User: The target is a DsrE family protein from Hahella: MDTKEIWLIYHKASLNPNTPMNMDGSTYAVGIIAAPGKDLQDALVRFHELLKSNHMELLDLWKCIKHNANDYGLANEDPNEIERAIHKAQEHGKAFYACGLSSEVLAAQGIK

The starting nanobody is: QVQLQESGGGLVQAGSSLRLACAATGSVDSISSMGWYRQAPGKQRGMVAIIFRGGSTLYADSVKGRFTISRDNAKNTVYLQMNSLKPEDTATYYCHAQVFDDVDGGVQWLDYWGQGTQVTVSS

The predicted pose of the binder on its target:
């Protein structure tokens, strides 16, 4: 039971003016959350807790995948925030954002 | 808190080079990425280049092969080397930094923007 399964949850959520991440006046963000859980339903509890604590509402959810533990140890010259978030989720038993792109940044990147 | 200061903009002729710098100060240990965006009059702000903590980079198609982003971790500064400048590169260039804050379920990331530096490329 020491190492929980980690689920990567691809979603869109509202950004409230009081949401701490809302530094640029955005109305939503898309992102990837790493959430621990024995199954997806369990992981979604922690996913929703993270959104609620940040005053965010779920707008869309399109992909939930179980992270393969073998991918966890693959190092390269350019480690990404997904590995950081997985490590934090395992360490703390909580959900953590791996990627967060505000609607202002998404527009600037040409992504919808 | 992170503060971003851009420098290195100016007026140059087409074909010239410029080097932009963006110095980050404050709580810089948590910066996950830094990059450059640009906005020309009447246009939406657009991504130019991003460099991530691990050193990987991303470029807009319009600048690939001409622009290079790099980072000096000791100075918490990113650079944009802009070669073979074209009039269509004329814009205000903004530095951007994304910080991931892993405080207990509170702030998860923050997006910081500089005030911008003007680059003008004449034909």
């Amino acid at each position: 039971m020491d190492t929980k399964e980690i689920w990567l949850i691809y979603h869109k959520a509202s950004l409230n003016p009081n949401t701490p991440m809302n530094m640029d006046g955005s109305t939503y963000a898309v992102g990837i959350i790493a959430a621990p859980g024995k199954d997806l339903q369990d992981a979604l509890v922690r996913f929703h807790e993270l959104l609620k604590s940040n005053h965010m509402e779920l707008l869309d959810l399109w992909k939930c995948i179980k992270h393969n533990a073998n991918d966890y140890g693959l190092a390269n010259e350019d480690p990404n925030e997904i590995e950081r978030a997985i490590h934090k989720a395992q360490e703390h038993g909580k959900a953590f954002y791996a990627c967060g792109l505000s609607s202002e940044v998404l527009a600037a990147q040409g992504i919808k | 808190q992170v503060q971003l200061q851009e420098s290195g903009g100016g007026l140059v002729q087409a074909g010239s080079s410029l080097r932009l710098a963006c110095a980050a100060t404050g709580s810089v240990d948590s910066i996950s990425s830094m990059g450059w965006y640009r906005q020309a009059p009447g246009k939406q702000r657009g991504m130019v280049a991003i460099i991530f903590r691990g050193g990987s980079t991303l470029y807009a198609d319009s600048v690939k092969g001409r622009f290079t982003i790099s980072r000096d971790n000791a100075k918490n500064t990113v650079y944009l080397q802009m070669n073979s400048l074209k009039p269509e590169d004329t814009a205000t260039y903004y530095c951007h930094a994304q910080v991931f804050d892993d405080v207990d379920g509170g702030v998860q990331w923050l997006d910081y923007w500089g005030q911008g530096t003007q680059v003008t490329v004449s034909s």

Where do they meet?

Advisor: Numbering each chain sequentially, the binder's CDR3 lies along a target strand spanning Phe96 to Gly100, between a loop carrying Met21 and Met23 and a helix carrying Glu81, Arg84 and Lys88. The binder's framework meets target Ala108 and Gln109. All structures and rankings here are computed, and no affinity is measured.

User: The first trial is G105N/G106F. Binder Gly105 grazes target Leu50, Ser53 and Asn54, and Gly106 makes a backbone hydrogen bond to Asn54. What happens?

Advisor: It ranks far worse, with no reliable pose. Replacing both glycines may crowd or stiffen this turn, though neither substitution can be blamed alone.

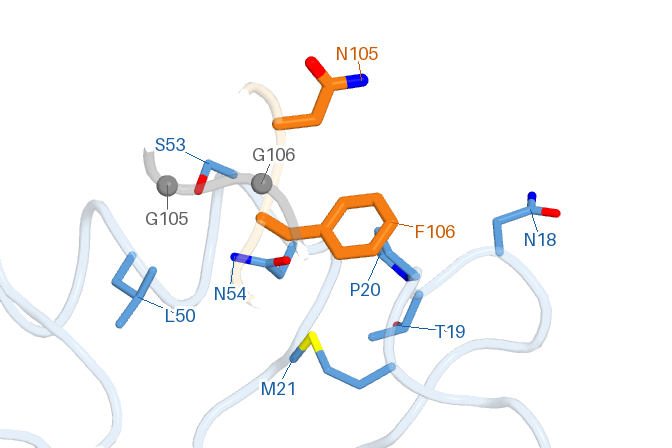
G105N/G106F is overlaid on the earlier pose near target Leu50, Ser53 and Asn54, with old side chains gray, new ones orange and target residues blue. Throughout, dashed lines are the polar contacts of just the one model drawn; the text counts only contacts that most of the models share.

User: What about G55A/Y112I? Binder Gly55 has no lasting contact, while Tyr112 rests against target Met23.

Advisor: The pair ranks lower. Neither new residue holds a contact, so losing the ring against Met23 is the likelier cause.

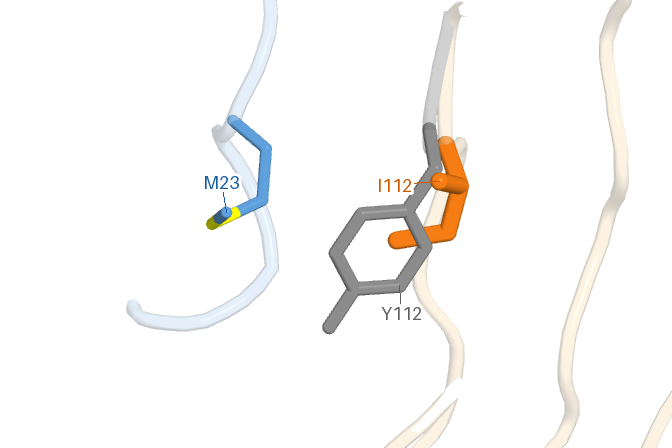
Y112I is shown beside target Met23.

User: G55S/L110A changes that same glycine along with binder Leu110, which touches target Met21 and Met23.

Advisor: The ranking holds about level, so the start remains the working design. Ser55 stays clear and Ala110 keeps only Met23. Binder His96 and Asp111 gain contact with target Val105, and Asp111 hydrogen-bonds to Ser102, perhaps compensating.

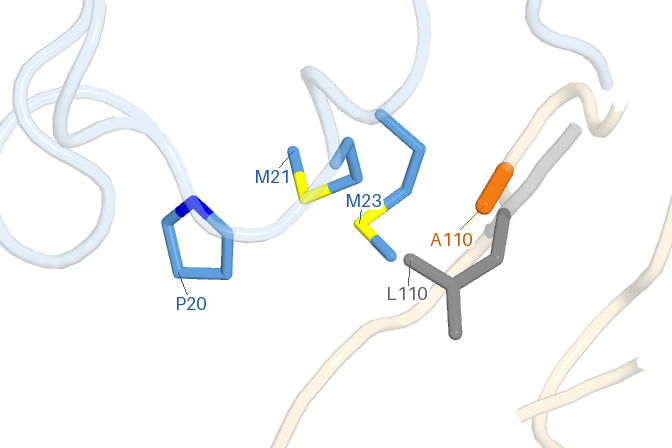
L110A is shown with target Pro20, Met21 and Met23.

User: Binder Gln98 hydrogen-bonds to the backbone of target Gly100. How does Q98T fare?

Advisor: It is predicted to weaken binding. Threonine makes no stable contact, probably being too short to reach. Binder Gln108 also loses its bond to the target Tyr97 backbone, although His96 picks up target Val105.

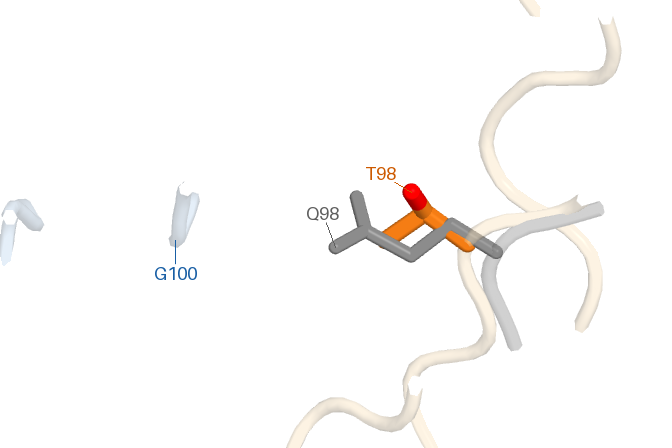
Q98T is shown beside target Gly100.

User: And D102S/D111E? Binder Asp102 touches target Phe96 and forms a salt bridge with Lys88. Asp111 sits near the like-charged target Asp24.

Advisor: This ranks far lower, and its placement is uncertain. Serine cannot form the salt bridge, and glutamate keeps the negative charge while adding length. Either could contribute.

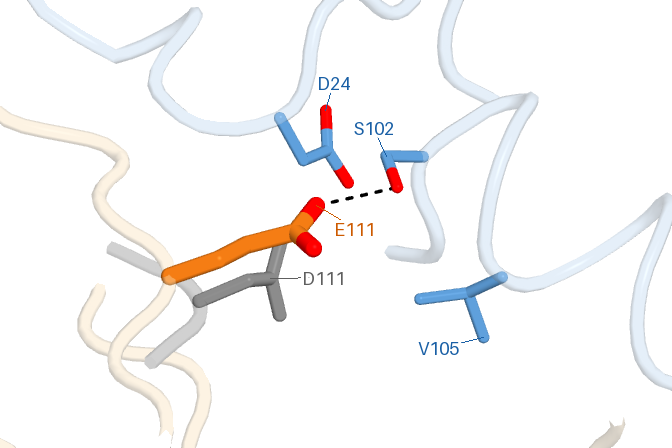
D111E is shown with target Asp24, Ser102 and Val105.

User: L110R puts a charge where the binder's leucine meets target Met21 and Met23.

Advisor: The ranking barely moves, and the leucine stays. Arginine, like alanine, retains only Met23, suggesting that the Met21 contact is dispensable at this position.

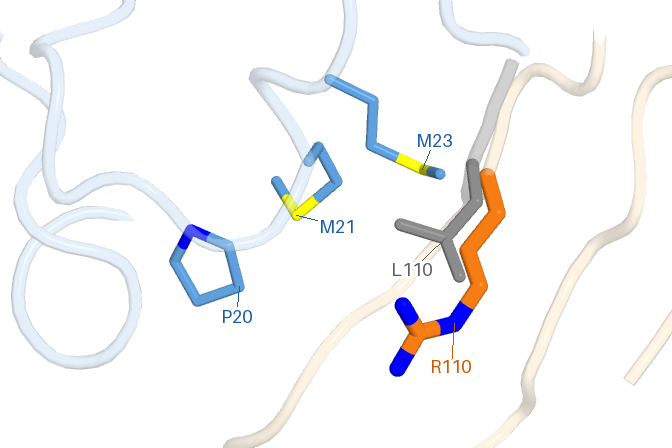
L110R is shown with target Pro20, Met21 and Met23.

User: Next is L58F/V107K/D111H. Binder Leu58 has no regular partner, Val107 touches target Pro20, and Asp111 neighbors Asp24.

Advisor: The combination ranks much worse and yields no dependable pose. With the substitutions made together, the cause cannot be assigned.

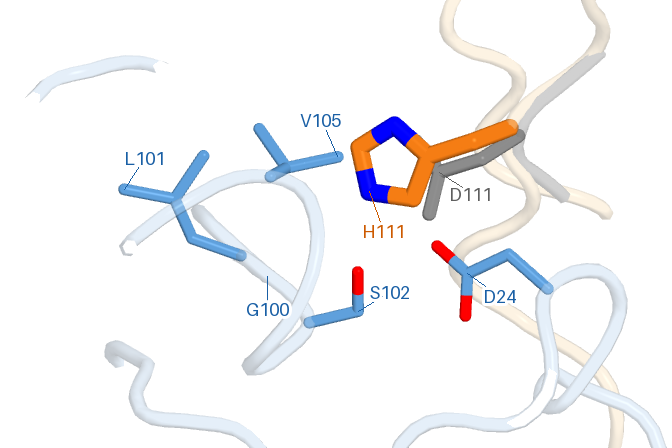
D111H is overlaid on the earlier pose near target Asp24, Ser102 and Val105.

User: Y112K replaces the binder ring lying against target Met23. What follows?

Advisor: Predicted binding weakens. Lysine loses Met23, and binder Phe100 loses target Glu81. Since isoleucine also misses Met23, a broad aromatic face probably suits that methionine better.

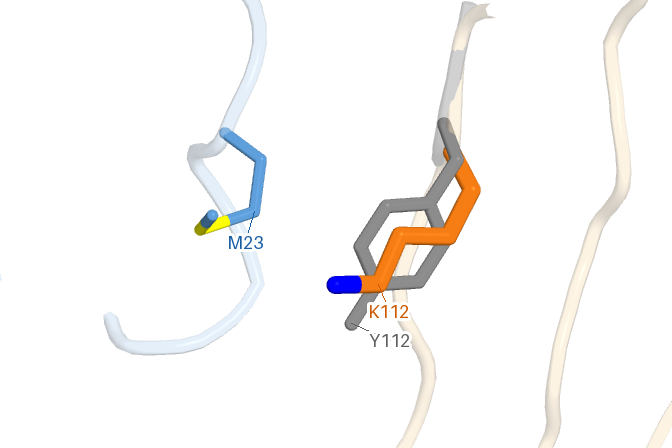
Y112K is shown beside target Met23.

User: How about G55L/F100K? Binder Gly55 has no fixed partner, whereas Phe100 nestles against target Glu81, Arg84, Tyr97, Ala98 and Cys99.

Advisor: It ranks far worse, without a trustworthy pose. Lysine plausibly fits poorly where a ring fills the space between helix and strand, but Leu55 may also contribute.

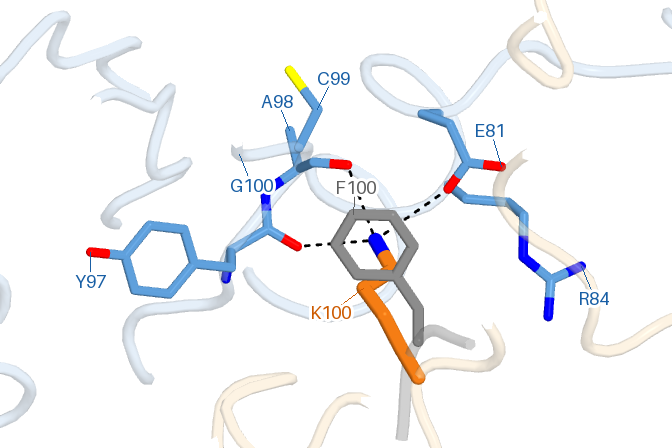
F100K is shown with target Glu81, Arg84 and Tyr97 through Gly100.

User: D102K reverses the charge of the binder residue touching target Lys88 and Phe96.

Advisor: A large loss of binding is predicted. Lys102 holds neither contact, the pose moves, and binder Phe100 parts from target Glu81 and Arg84. Repulsion from Lys88 and the missing salt bridge are the likely reasons.

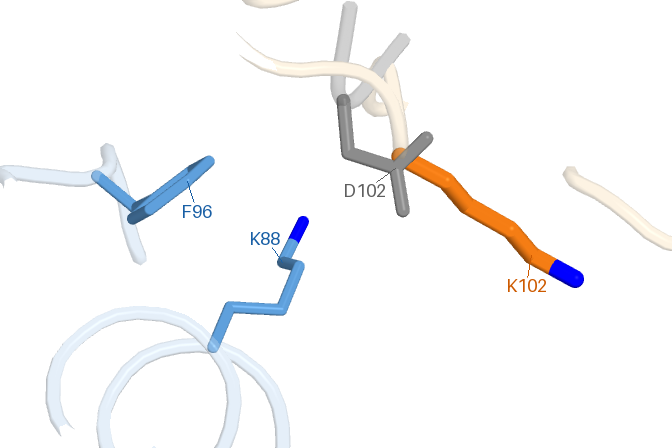
D102K is shown with target Lys88 and Phe96.

User: What does S32N/G54R do? Binder Ser32 touches target Glu81, and Gly54 just brushes Asp78.

Advisor: It ranks much lower, with no convincing pose. Arginine might seem suited to this acidic patch, but both substitutions add bulk, and crowding is one possible explanation.

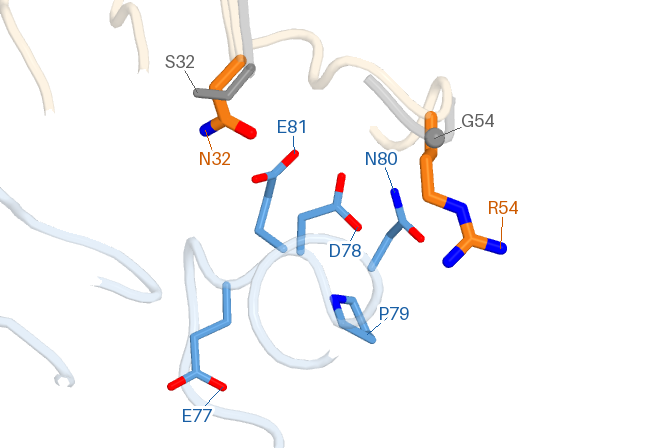
S32N/G54R is shown with target Glu77 through Glu81.

User: Then G54S/V107P/W109M. Binder Gly54 skims target Asp78, Val107 meets Pro20, and Trp109 lies against Met21, Ala29, Tyr97 and Gly100.

Advisor: It ranks about the same and is not kept. Ser54 makes no lasting contact, Pro107 adds Met21, and Met109 keeps all but Ala29. Binder Phe100 loses target Arg84, while binder His96, Gln108 and Trp113 gain target Val105, Ala95 and Asp24, respectively. Gains and losses may cancel.

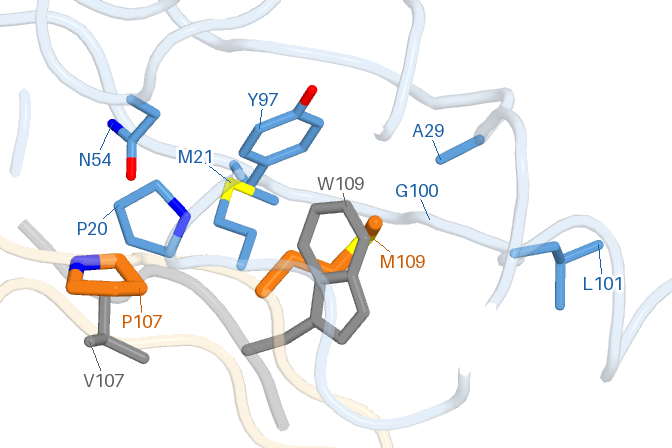
V107P/W109M is shown with target Pro20, Met21, Ala29, Tyr97 and Gly100.

User: Consider Q108A/L110E. Binder Gln108 touches target Leu50 and Tyr97, bonding to the latter's backbone. Leu110 meets Met21 and Met23.

Advisor: The design ranks far worse and has no settled pose. Position 110 tolerates alanine and arginine, so either losing the glutamine or adding an acid near target Asp24 could be responsible.

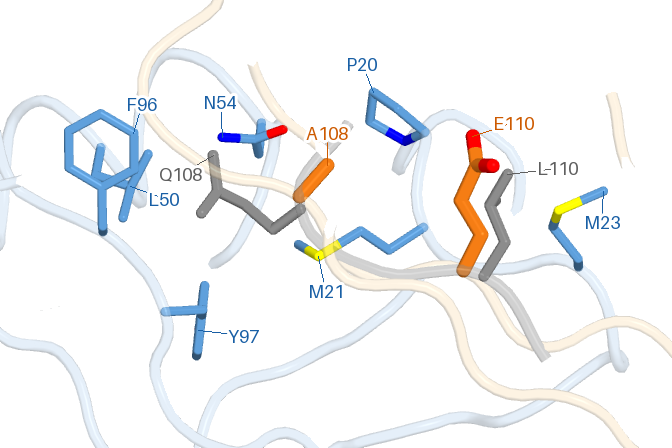
Q108A/L110E is shown with target Met21, Met23, Leu50 and Tyr97.

User: In I50L/D102L/Q108L, binder Ile50 grazes target Gln109, Asp102 pairs with Lys88, and Gln108 bonds to Tyr97. How do leucines do?

Advisor: Together they rank far lower, leaving the pose unresolved. A leucine side chain offers neither a salt bridge nor a hydrogen bond, which may explain it, though no substitution is isolated.

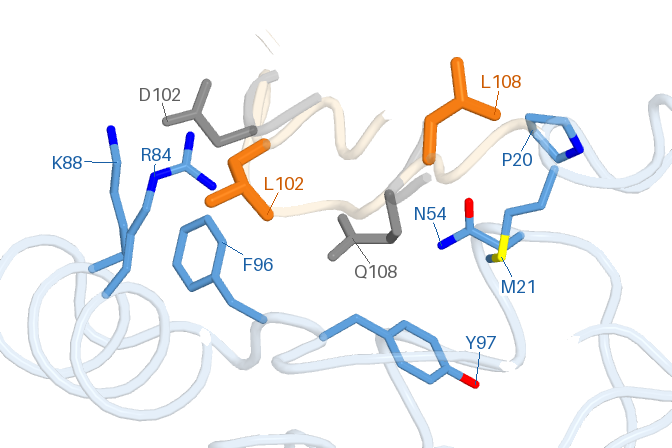
D102L/Q108L is shown with target Arg84, Lys88, Phe96 and Tyr97.

User: F100L keeps a hydrophobic binder residue facing target Glu81, Arg84 and Tyr97 through Cys99. Is that enough?

Advisor: It ranks worse. Leucine keeps Glu81 and Arg84 but loses the strand, and binder Ser32 loses Glu81. The ring's reach and shape seem necessary to span helix and strand.

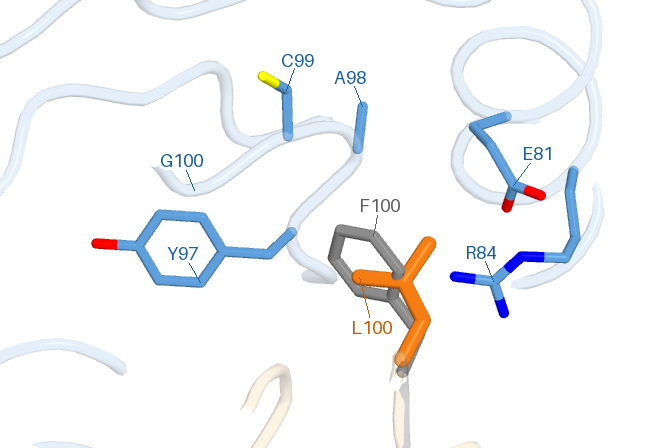
F100L is shown with target Glu81, Arg84 and Tyr97 through Gly100.

User: What of L58F/G105Y/V107S? Binder Leu58 holds no contact, Gly105 lightly touches target Leu50, Ser53 and Asn54, and Val107 meets Pro20.

Advisor: This ranks better and becomes the working design. Phe58 stays clear, while Tyr105 rests on target Lys94. Ser107 touches Phe96 and hydrogen-bonds to Asn54 and the Tyr97 backbone, as binder Gln108 gives up Leu50 and Tyr97. The loop appears to rearrange, with serine taking over the strand bond, but credit belongs to the set.

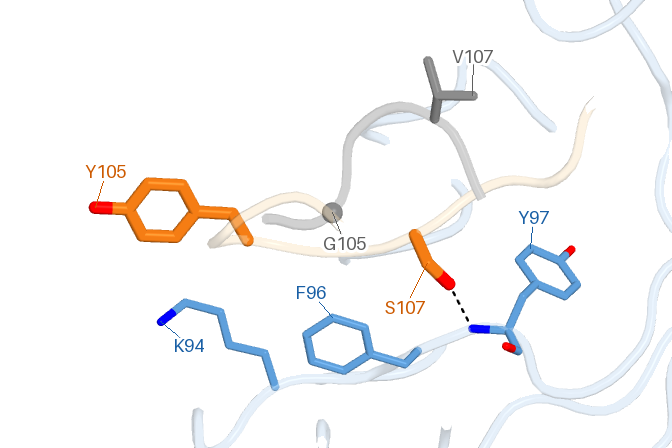
G105Y/V107S is shown with target Lys94, Phe96 and Tyr97, the old binder overlaid on the new pose.

User: F52K/D104R changes binder Phe52 and Asp104, neither of which has a consistent contact in the working design.

Advisor: The pair is predicted to strengthen binding, and both substitutions carry forward. Lys52 brushes target Asp78, Arg104 has no stable partner, and binder Tyr105 gains a backbone hydrogen bond to target Asn54. Added positive charge may suit the acidic patch around Asp78, but these light contacts explain little.

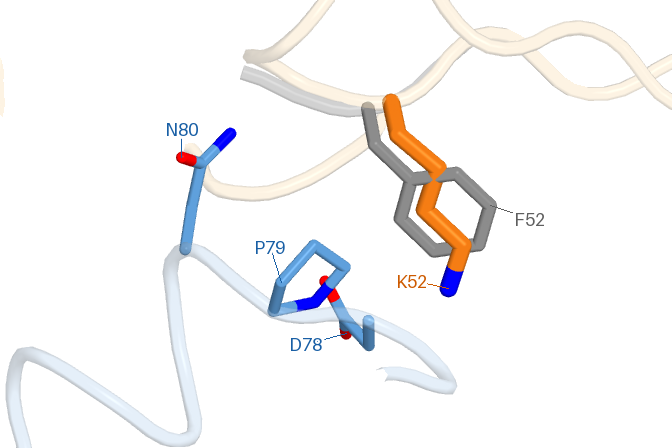
F52K is shown with target Asp78, Pro79 and Asn80.

User: D111H, now alone, removes the binder's negative charge beside target Asp24. What is the result?

Advisor: It ranks far worse, and no reliable pose emerges. The apparent repulsion is evidently a poor guide. Glutamate and histidine are both larger than aspartate, so space or loop shape may matter, though the contacts do not settle it.

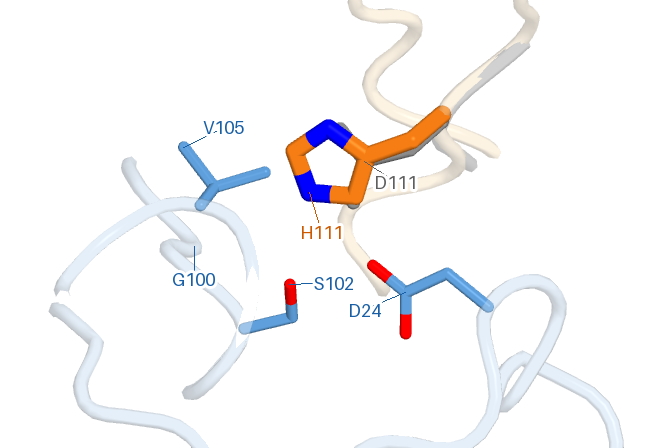
D111H is overlaid on the earlier pose near target Asp24, Gly100, Ser102 and Val105.

User: And W109F? Binder Trp109 now touches target Met21, Ala29, Tyr97, Gly100 and Ser102.

Advisor: It ranks higher and joins the working design. Phenylalanine keeps all but Ser102, binder His96 gains target Val105, and binder Trp113 touches and hydrogen-bonds to target Asp24. Methionine at 109 accompanies the same gains, so a smaller residue may let its neighbors approach, with phenylalanine also preserving the Ala29 contact.

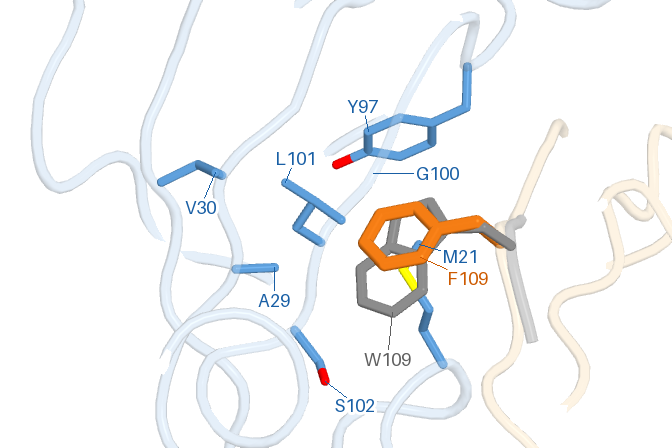
W109F is shown with target Met21, Ala29, Tyr97, Gly100 and Ser102.

User: Which design is best overall?

Advisor: The one carrying F52K/L58F/D104R/G105Y/V107S/W109F, which ranks far better than the start and has a confidently predicted interface: QVQLQESGGGLVQAGSSLRLACAATGSVDSISSMGWYRQAPGKQRGMVAIIKRGGSTFYADSVKGRFTISRDNAKNTVYLQMNSLKPEDTATYYCHAQVFDDVRYGSQFLDYWGQGTQVTVSS

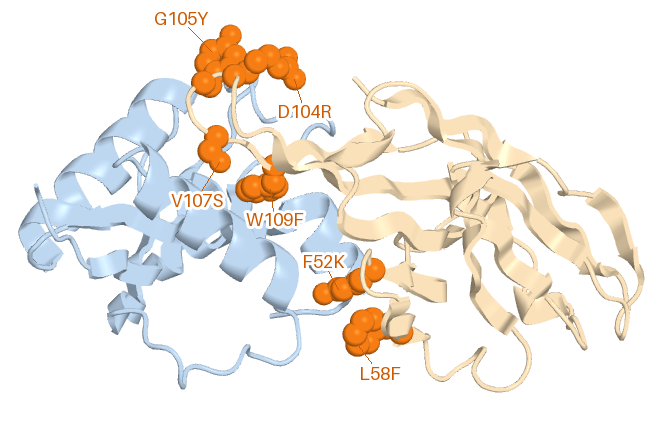
The final complex shows the target in pale blue, the binder in pale orange and side chains differing from the start as orange spheres.

User: So what does this target want from a binder?

Advisor: The predictions favor a CDR3 fitted along the target strand. Binder Phe100 spans helix and strand, Phe109 meets Met21, Ala29, Tyr97 and Gly100, and Tyr112 covers Met23, so aromatic rings suit all these positions. Gln98 and Ser107 supply hydrogen bonds to the strand's backbone. Position 102 favors an acid: in the final model, Asp102 pairs with target Arg84 while touching Lys88 and Phe96.

Around that core, binder Tyr105 now meets target Pro20, Ser53 and Asn54, Lys52 bonds to the Asn76 backbone, and Arg53 pairs with Glu81. Framework Tyr37 and Met47 hold target Ala108 and Gln109, though neither is varied.

Position 110 tolerates alanine or arginine. The predictions argue against shortening Gln98, removing the rings at 100 or 112, putting a positive charge at 102, or swapping Asp111 for histidine merely because it neighbors another acid.